# Side-chain swaps in a minibinder for uracil-DNA glycosylase

The target is uracil-DNA glycosylase from Nitrospirota, possibly a single domain of it: MSFKCQHMKGCSMYNFITTSVRIIQLQPFLDEYCMNPDKYKECARYKIKEKGGKSPDNLLPDGKILKI

The starting binder has 85 residues: SLKEIAKKVVAKVKELQKKYPDATEKEIKKMVSKAVFEITDDLTAKEFKKVVEIALDIAKGQPDKDSKWMKVFIKMLETALKLAS

Backbone model:
Amino acid sequence: MSFKCQHMKGCSMYNFITTSVRIIQLQPFLDEYCMNPDKYKECARYKIKEKGGKSPDNLLPDGKILKI
Amino acid sequence: SLKEIAKKVVAKVKELQKKYPDATEKEIKKMVSKAVFEITDDLTAKEFKKVVEIALDIAKGQPDKDSKWMKVFIKMLETALKLAS
Repeated sequence: MSFKCQHMKGCSMYNFITTSVRIIQLQPFLDEYCMNPDKYKECARYKIKEKGGKSPDNLLPDGKILKI
Repeated sequence: SLKEIAKKVVAKVKELQKKYPDATEKEIKKMVSKAVFEITDDLTAKEFKKVVEIALDIAKGQPDKDSKWMKVFIKMLETALKLAS
């Protein structure tokens, strides 16, 4: 049984990573945050969502801004 | 140039192959993904796609293109390009 962050399905970064050529470079973010039961709450996007905010579409889980 | 970035990616993959010749496919994918991110993290989506296209061409021309490492790498690039099409 694999863990998935409760916000994963609606997350624009998750959707971008999984539908683009960028998956090659960004898969580790999925593994280390979105699918990690121990670290998913450390995700910058998770923290913003829990405070009722909306994350920029290019915000990575570690807080860096992805160049589009 | 994007060609030089692509050469750097392929060179890094070959370096990892030498260091970890017995890596599993899962381990290879993880190491390749991290290396690619480190080399390409400041590229736009358009630039990154070009780098992937060039790197695929380079990898397929390598004398060791049929090795486990290179086959996994080539498969990763081909799969990602399919998602973008």

The site is a mostly helical stretch of the target from Ile17 to Glu32, plus its C-terminal loop. It mixes hydrophobic side chains (Val21, Ile23, Ile24) with polar and charged ones (Arg22, Gln25, Glu32).

Every structure and binding effect described here is computed, not measured. Each candidate is built on the parent sequence, the best design so far, and replaces it only by outperforming it.

## T44L, K49F, L77V and A80Y

The binder's loop residue Thr44 rests on target Lys67 and Ile68. Its Ala80 sits against target Val21 and Ile24, which its Lys49 and Leu77 respectively graze. Do these swaps reduce predicted binding?

Yes, greatly, and no reliable pose emerges. Tyrosine may be too bulky for alanine's place, but no swap can be blamed individually.

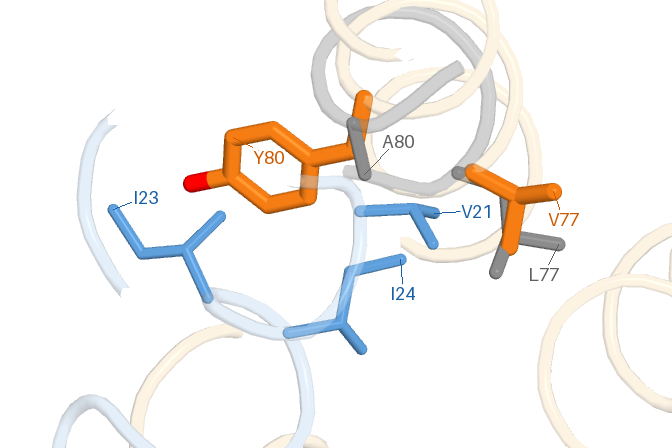
A80Y and L77V near target Val21, Ile23 and Ile24, with old side chains gray, new ones orange and target residues blue. These views use one predicted model apiece and draw its polar contacts as dashes; the description keeps to bonds found in a majority of the models.

## F37S

Binder Phe37, in helix 2, lies against target Gln25, Leu26, Phe29 and Leu60. Following F37S, how does the candidate compare with the parent sequence?

It is predicted to bind worse, and its placement is uncertain. This parent seems to rely on the ring's packing.

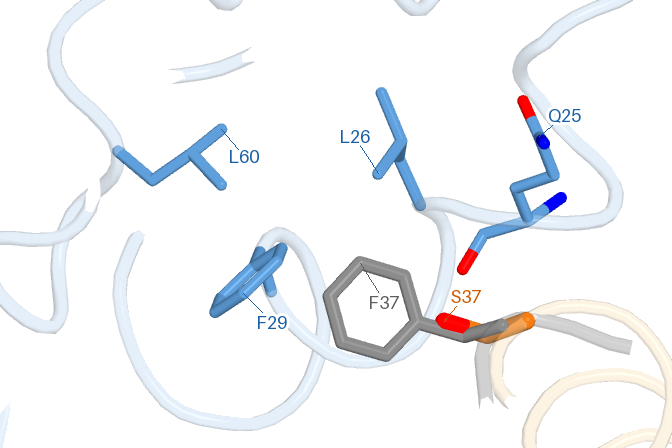
F37S beside target Gln25, Leu26, Phe29 and Leu60.

## F48H

Binder Phe48, in helix 3, covers target Val21, Arg22 and Gln25. Can you tell whether histidine compromises binding?

It does in the prediction, which yields no dependable pose. A more polar ring probably suits this patch poorly.

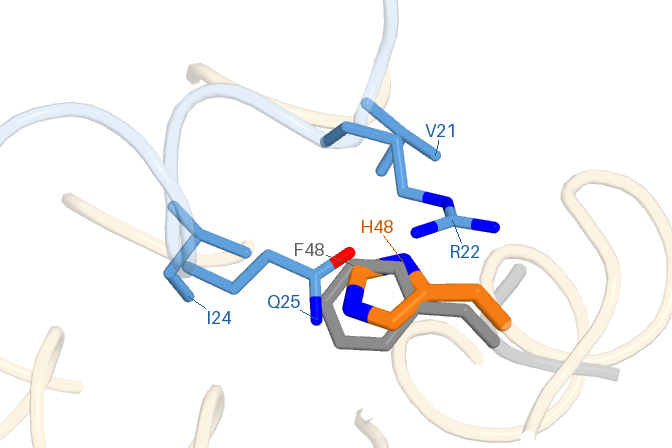
F48H among target Val21, Arg22, Ile24 and Gln25.

## S33A, F37S, A45D and A80V

Binder Ser33 hydrogen-bonds to the target's Ile24 backbone and touches its Pro28, while binder Ala45 skims target Arg22, Lys67 and Ile68. Is changing both, along with the binder's packed Phe37 and Ala80, enhancing, neutral or detrimental?

Strongly detrimental to predicted affinity, with no trustworthy pose. The drop exceeds that of F37S alone, suggesting that the other swaps add a cost.

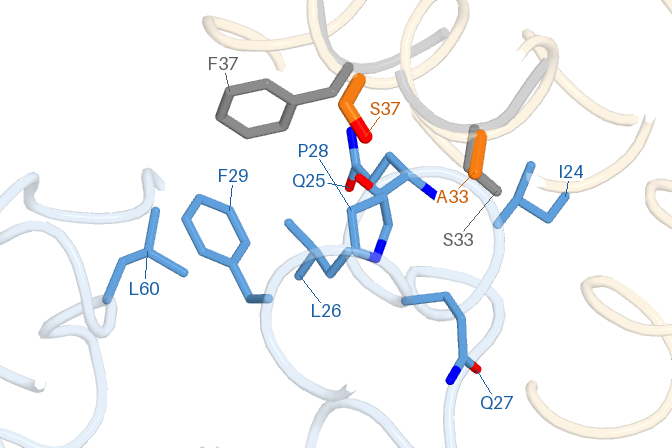
F37S and S33A, laid onto the earlier design's pose, near target Ile24 to Phe29 and Leu60.

## K49R

Binder Lys49, in helix 3, only brushes target Val21. True or false: arginine here would favor binding?

False; predicted binding is about the same. Arginine keeps the charge and stays just as peripheral.

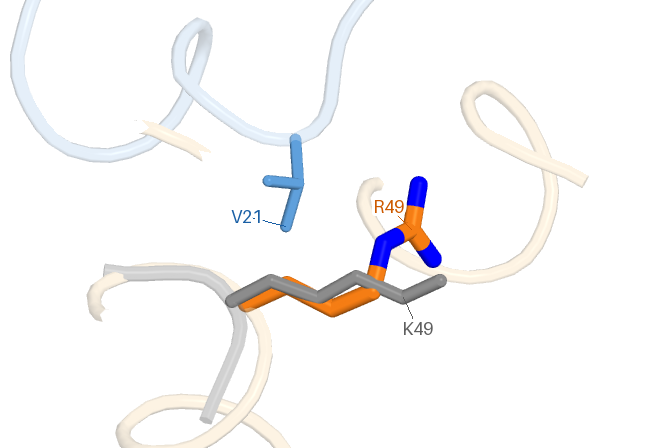
K49R near target Val21.

## A45D

Binder Ala45, in helix 3, hardly reaches target Arg22, Lys67 and Ile68. Does aspartate reduce binding?

No, predicted binding increases, and A45D joins the parent sequence. Asp45 forms a salt bridge with target Arg22 and meets target Ile68 through packing and a backbone-to-backbone hydrogen bond. Pairing opposite charges likely drives the gain.

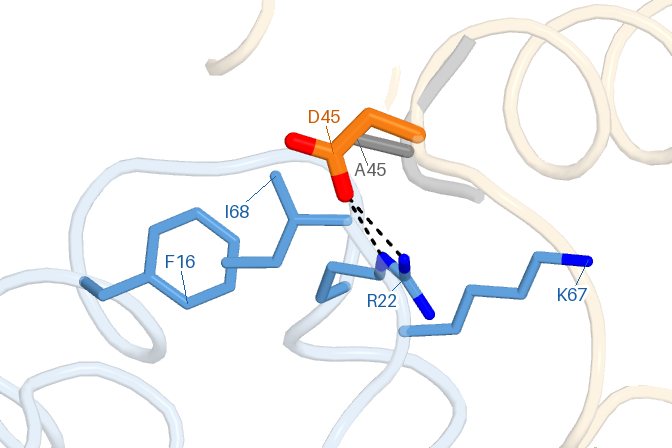
A45D with target Phe16, Arg22, Lys67 and Ile68.

## K3E, S33A, V36I and T40V

Binder Lys3 has no lasting target contact. Binder Ser33 and Thr40 hydrogen-bond to target Ile24 and Gln25 respectively, and binder Val36 touches both. How does this candidate compare with its parent?

It is predicted to bind worse. The binder's Ala33 and Ile36 still pack, but both hydrogen bonds vanish, as does the one from its Asp45 to target Ile68. Those losses may together explain the decline.

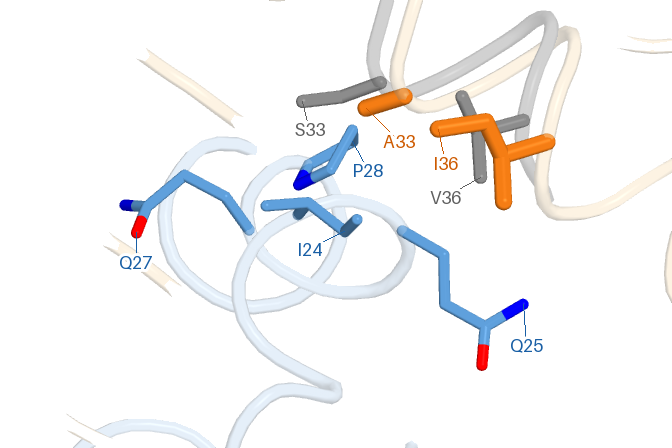
S33A and V36I beside target Ile24, Gln25, Gln27 and Pro28.

## A11E

Binder Ala11, in helix 1, makes no persistent contact with the target. Would glutamate compromise binding?

No, predicted binding is intact. The new charge finds no target partner, and the parent sequence stays.

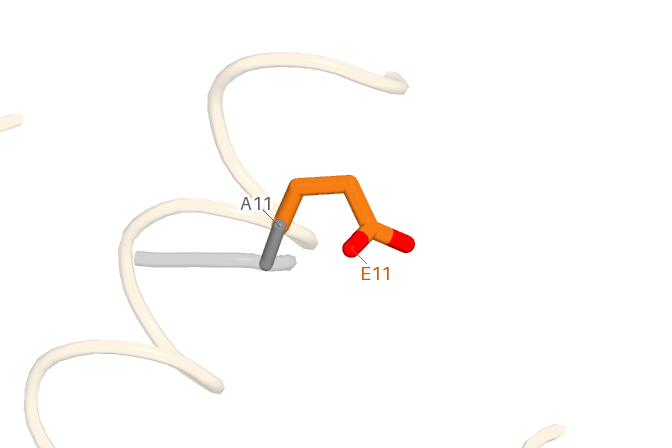
A11E, with no target residue close enough to draw.

## F48R

Binder Phe48 rests on target Val21, Arg22 and Gln25. Would you class arginine here as enhancing, neutral or detrimental?

Detrimental to modelled affinity. Arg48 keeps those neighbors and hydrogen-bonds to target Gln25, but brings positive charge close to target Arg22, probably causing repulsion. Binder Lys34 also loses its salt bridge to target Glu32.

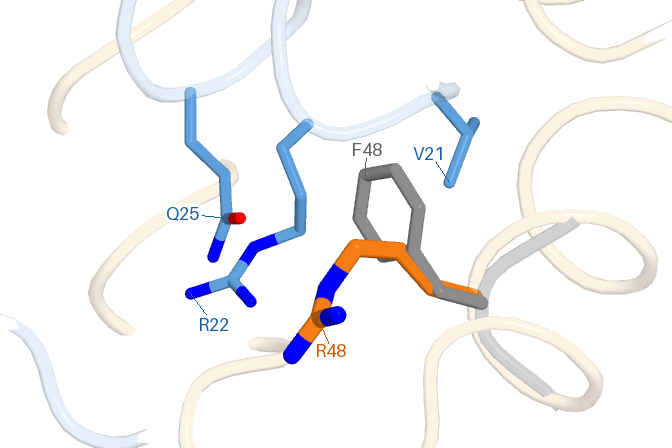
F48R near target Val21, Arg22 and Gln25, with the old binder laid onto the new pose.

## K34R

Binder Lys34, in helix 2, leans on target Pro28 and pairs with target Glu32. True or false: arginine would favor binding?

False; computed binding is essentially unaffected. Arginine reproduces both interactions, so either positive side chain appears to serve.

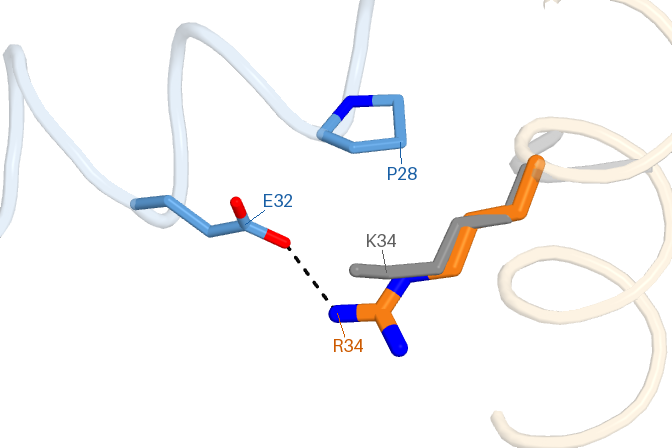
K34R beside target Pro28 and Glu32.

## A11E, S33A, F48L and M76L

The binder's Ala11 lacks a target partner, its Ser33 bonds to target Ile24, its Phe48 covers the patch around target Val21, and its Met76, in helix 4, grazes target Ile24. Do these swaps reduce binding?

No, predicted binding increases, and all four are carried forward. Leu48 contacts target Val21, Arg22, Gln25 and now Ile24. Ala33 nestles against target Gln25 and Pro28, and Leu76 reaches target Gln27. Binder Lys29 also engages that glutamine, while binder Lys30 takes over from Lys34 in pairing with target Glu32. The interface seems to resettle around the new nonpolar side chains, though no single swap can be credited.

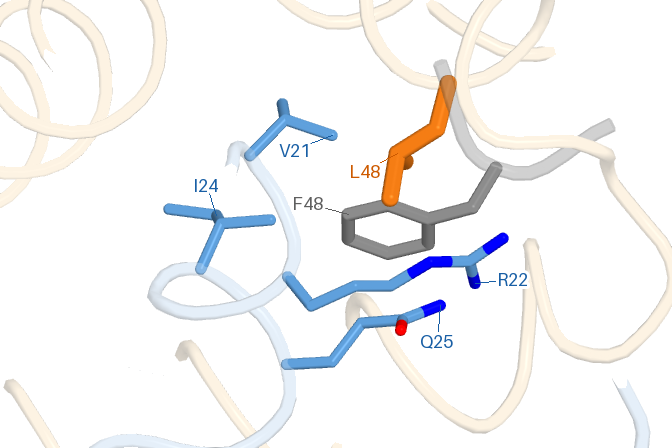
F48L among target Val21, Arg22, Ile24 and Gln25.

## K30I, F37T, D45F and L83Q

Binder Lys30 and Asp45 pair with target Glu32 and Arg22. Binder Phe37 now touches target Gln25, Leu26 and Leu66, and binder Leu83 lies along target Thr18, Thr19, Ser20 and Ile23. After these swaps, how does binding compare?

It is predicted to be far worse. Each new residue still contacts the target, but both salt bridges are gone and polar glutamine occupies leucine's place. Any of these changes could contribute.

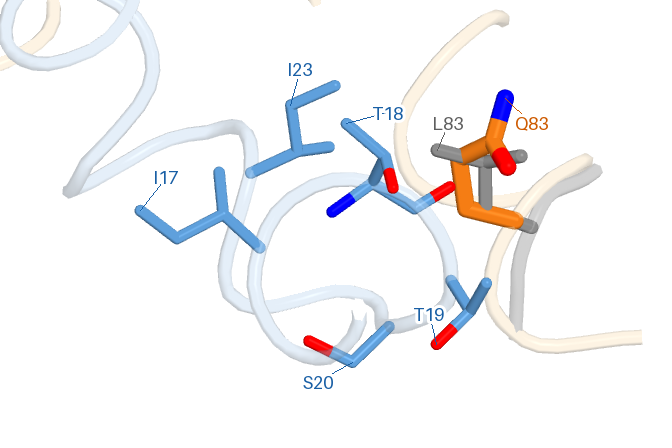
L83Q beside target Ile17 to Ser20 and Ile23.

## M31A

Binder Met31, in helix 2, has no stable target contact. Does trimming it to alanine compromise binding?

No, predicted binding holds, presumably because neither side chain engages the target. The swap is not kept.

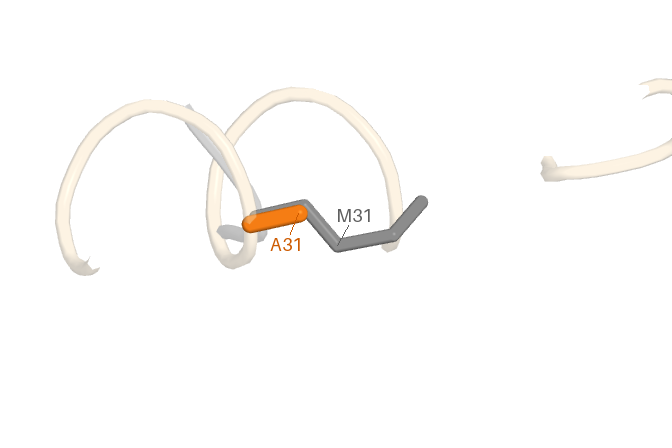
M31A, with no target residue within drawing range.

## A33S, F37S, D45T and T79F

Binder Ala33 and Phe37 both touch target Gln25, binder Asp45 pairs with target Arg22, and binder Thr79 skims target Ile23. Is this set enhancing, neutral or detrimental?

Detrimental to predicted affinity. Ser33 hydrogen-bonds to target Ile24 and Gln27, Ser37 still touches target Gln25, and Phe79 settles onto target Ile23. However, Thr45 offers target Arg22 only a hydrogen bond, and binder Lys30 loses its salt bridge. The missing charge pairs plausibly outweigh the additions.

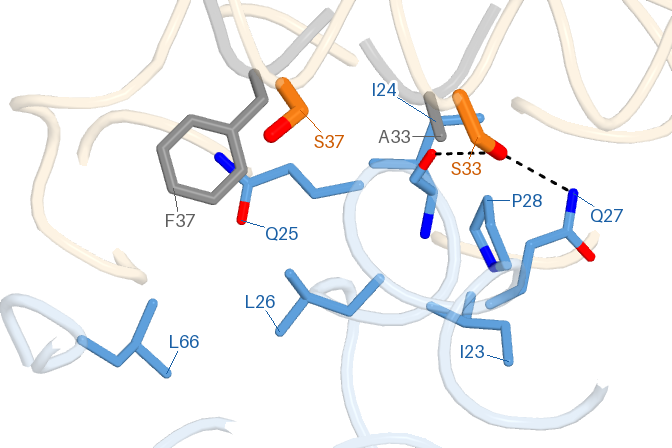
A33S and F37S near target Ile23 to Pro28 and Leu66.

## L43M

The binder's loop residue Leu43 makes a backbone hydrogen bond to target Arg22. True or false: methionine would favor binding?

False; predicted binding is comparable. The bond persists, as expected when it does not involve the swapped side chain.

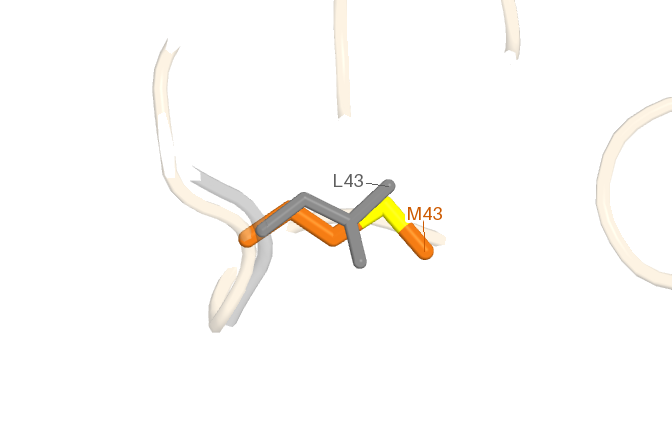
L43M, with no target residue near enough to show.

## V36I, V52L, A80G and L83F

The binder's Val36 touches target Ile24, its Ala80 touches target Val21, and its Val52 brushes both. Its Leu83 covers target Thr18 to Ser20 and Ile23. Do these swaps reduce binding?

Yes, predicted binding falls sharply. Ile36 shifts to target Gln25 and Leu52 meets target Ile24, but Gly80 and Phe83 make only glancing contact. Helix 4 probably loses its fit, since glycine tends to destabilize helices and a flat ring may not match leucine's seat.

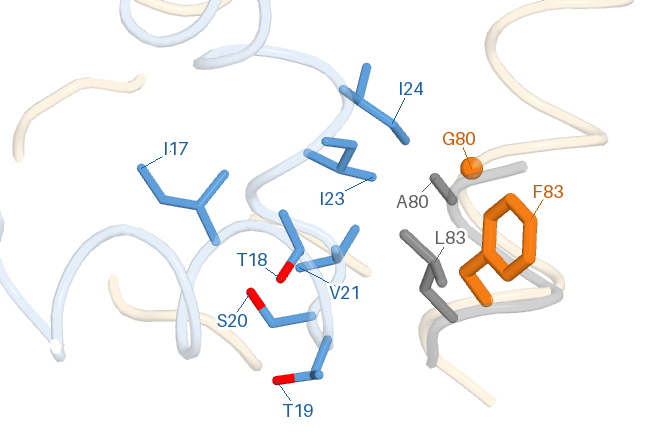
L83F and A80G near target Ile17 to Val21, Ile23 and Ile24.

## F37S

In the current parent sequence, binder Phe37 lies against target Gln25, Leu26 and Leu66. Following F37S, how does the candidate compare?

It is predicted to bind better, and the swap is kept. Ser37 scarcely contacts target Gln25 and binder Thr40 loses its backbone bond to that residue, but binder Lys29 gains a salt bridge with target Asp31. The same swap hurt the starting design. Perhaps the intervening swaps anchor the binder well enough that shedding the ring allows a useful shift.

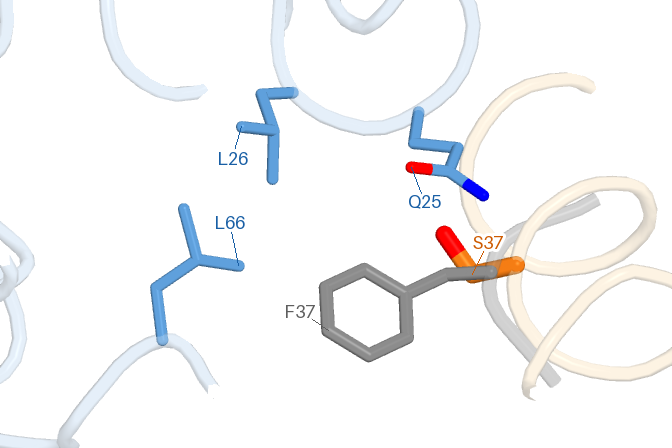
F37S beside target Gln25, Leu26 and Leu66.

## What this target wants

The best design carries A11E, S33A, F37S, A45D, F48L and M76L. It has a confidently modelled interface and is predicted to bind far better than the start.

Its sequence is: SLKEIAKKVVEKVKELQKKYPDATEKEIKKMVAKAVSEITDDLTDKELKKVVEIALDIAKGQPDKDSKWMKVFIKLLETALKLAS

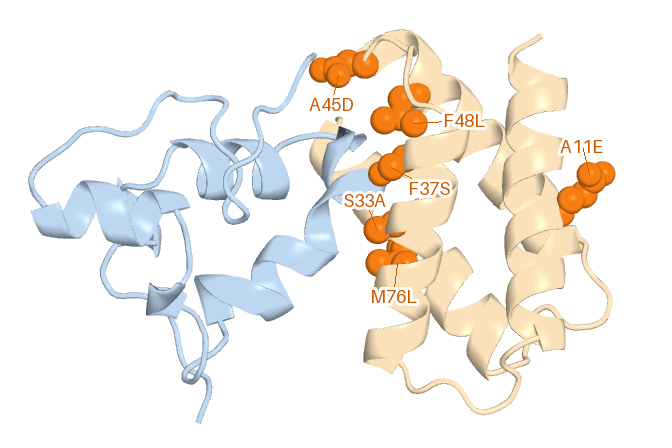
The final complex, with the target pale blue, the binder pale orange and side chains that differ from the start as orange spheres.

The predictions favor complementary charges around a nonpolar center. Binder Asp45 pairs with target Arg22, and binder Lys29 and Lys30 with target Asp31 and Glu32. Between them, the binder's Ala33, Val36 and Leu48 cover the target helix from Val21 to Pro28, while its Thr40 hydrogen-bonds to target Gln25. Helix 4 contributes leucines at 76 and 83 and small alanines at 80 and 84.

They disfavor histidine or arginine at binder position 48. Candidates that replace binder Asp45, Ala80 or Leu83 also fare worse, though always with other swaps present. Position 37 depends on context: the predictions prefer phenylalanine in the starting design and serine once the surrounding interface has changed.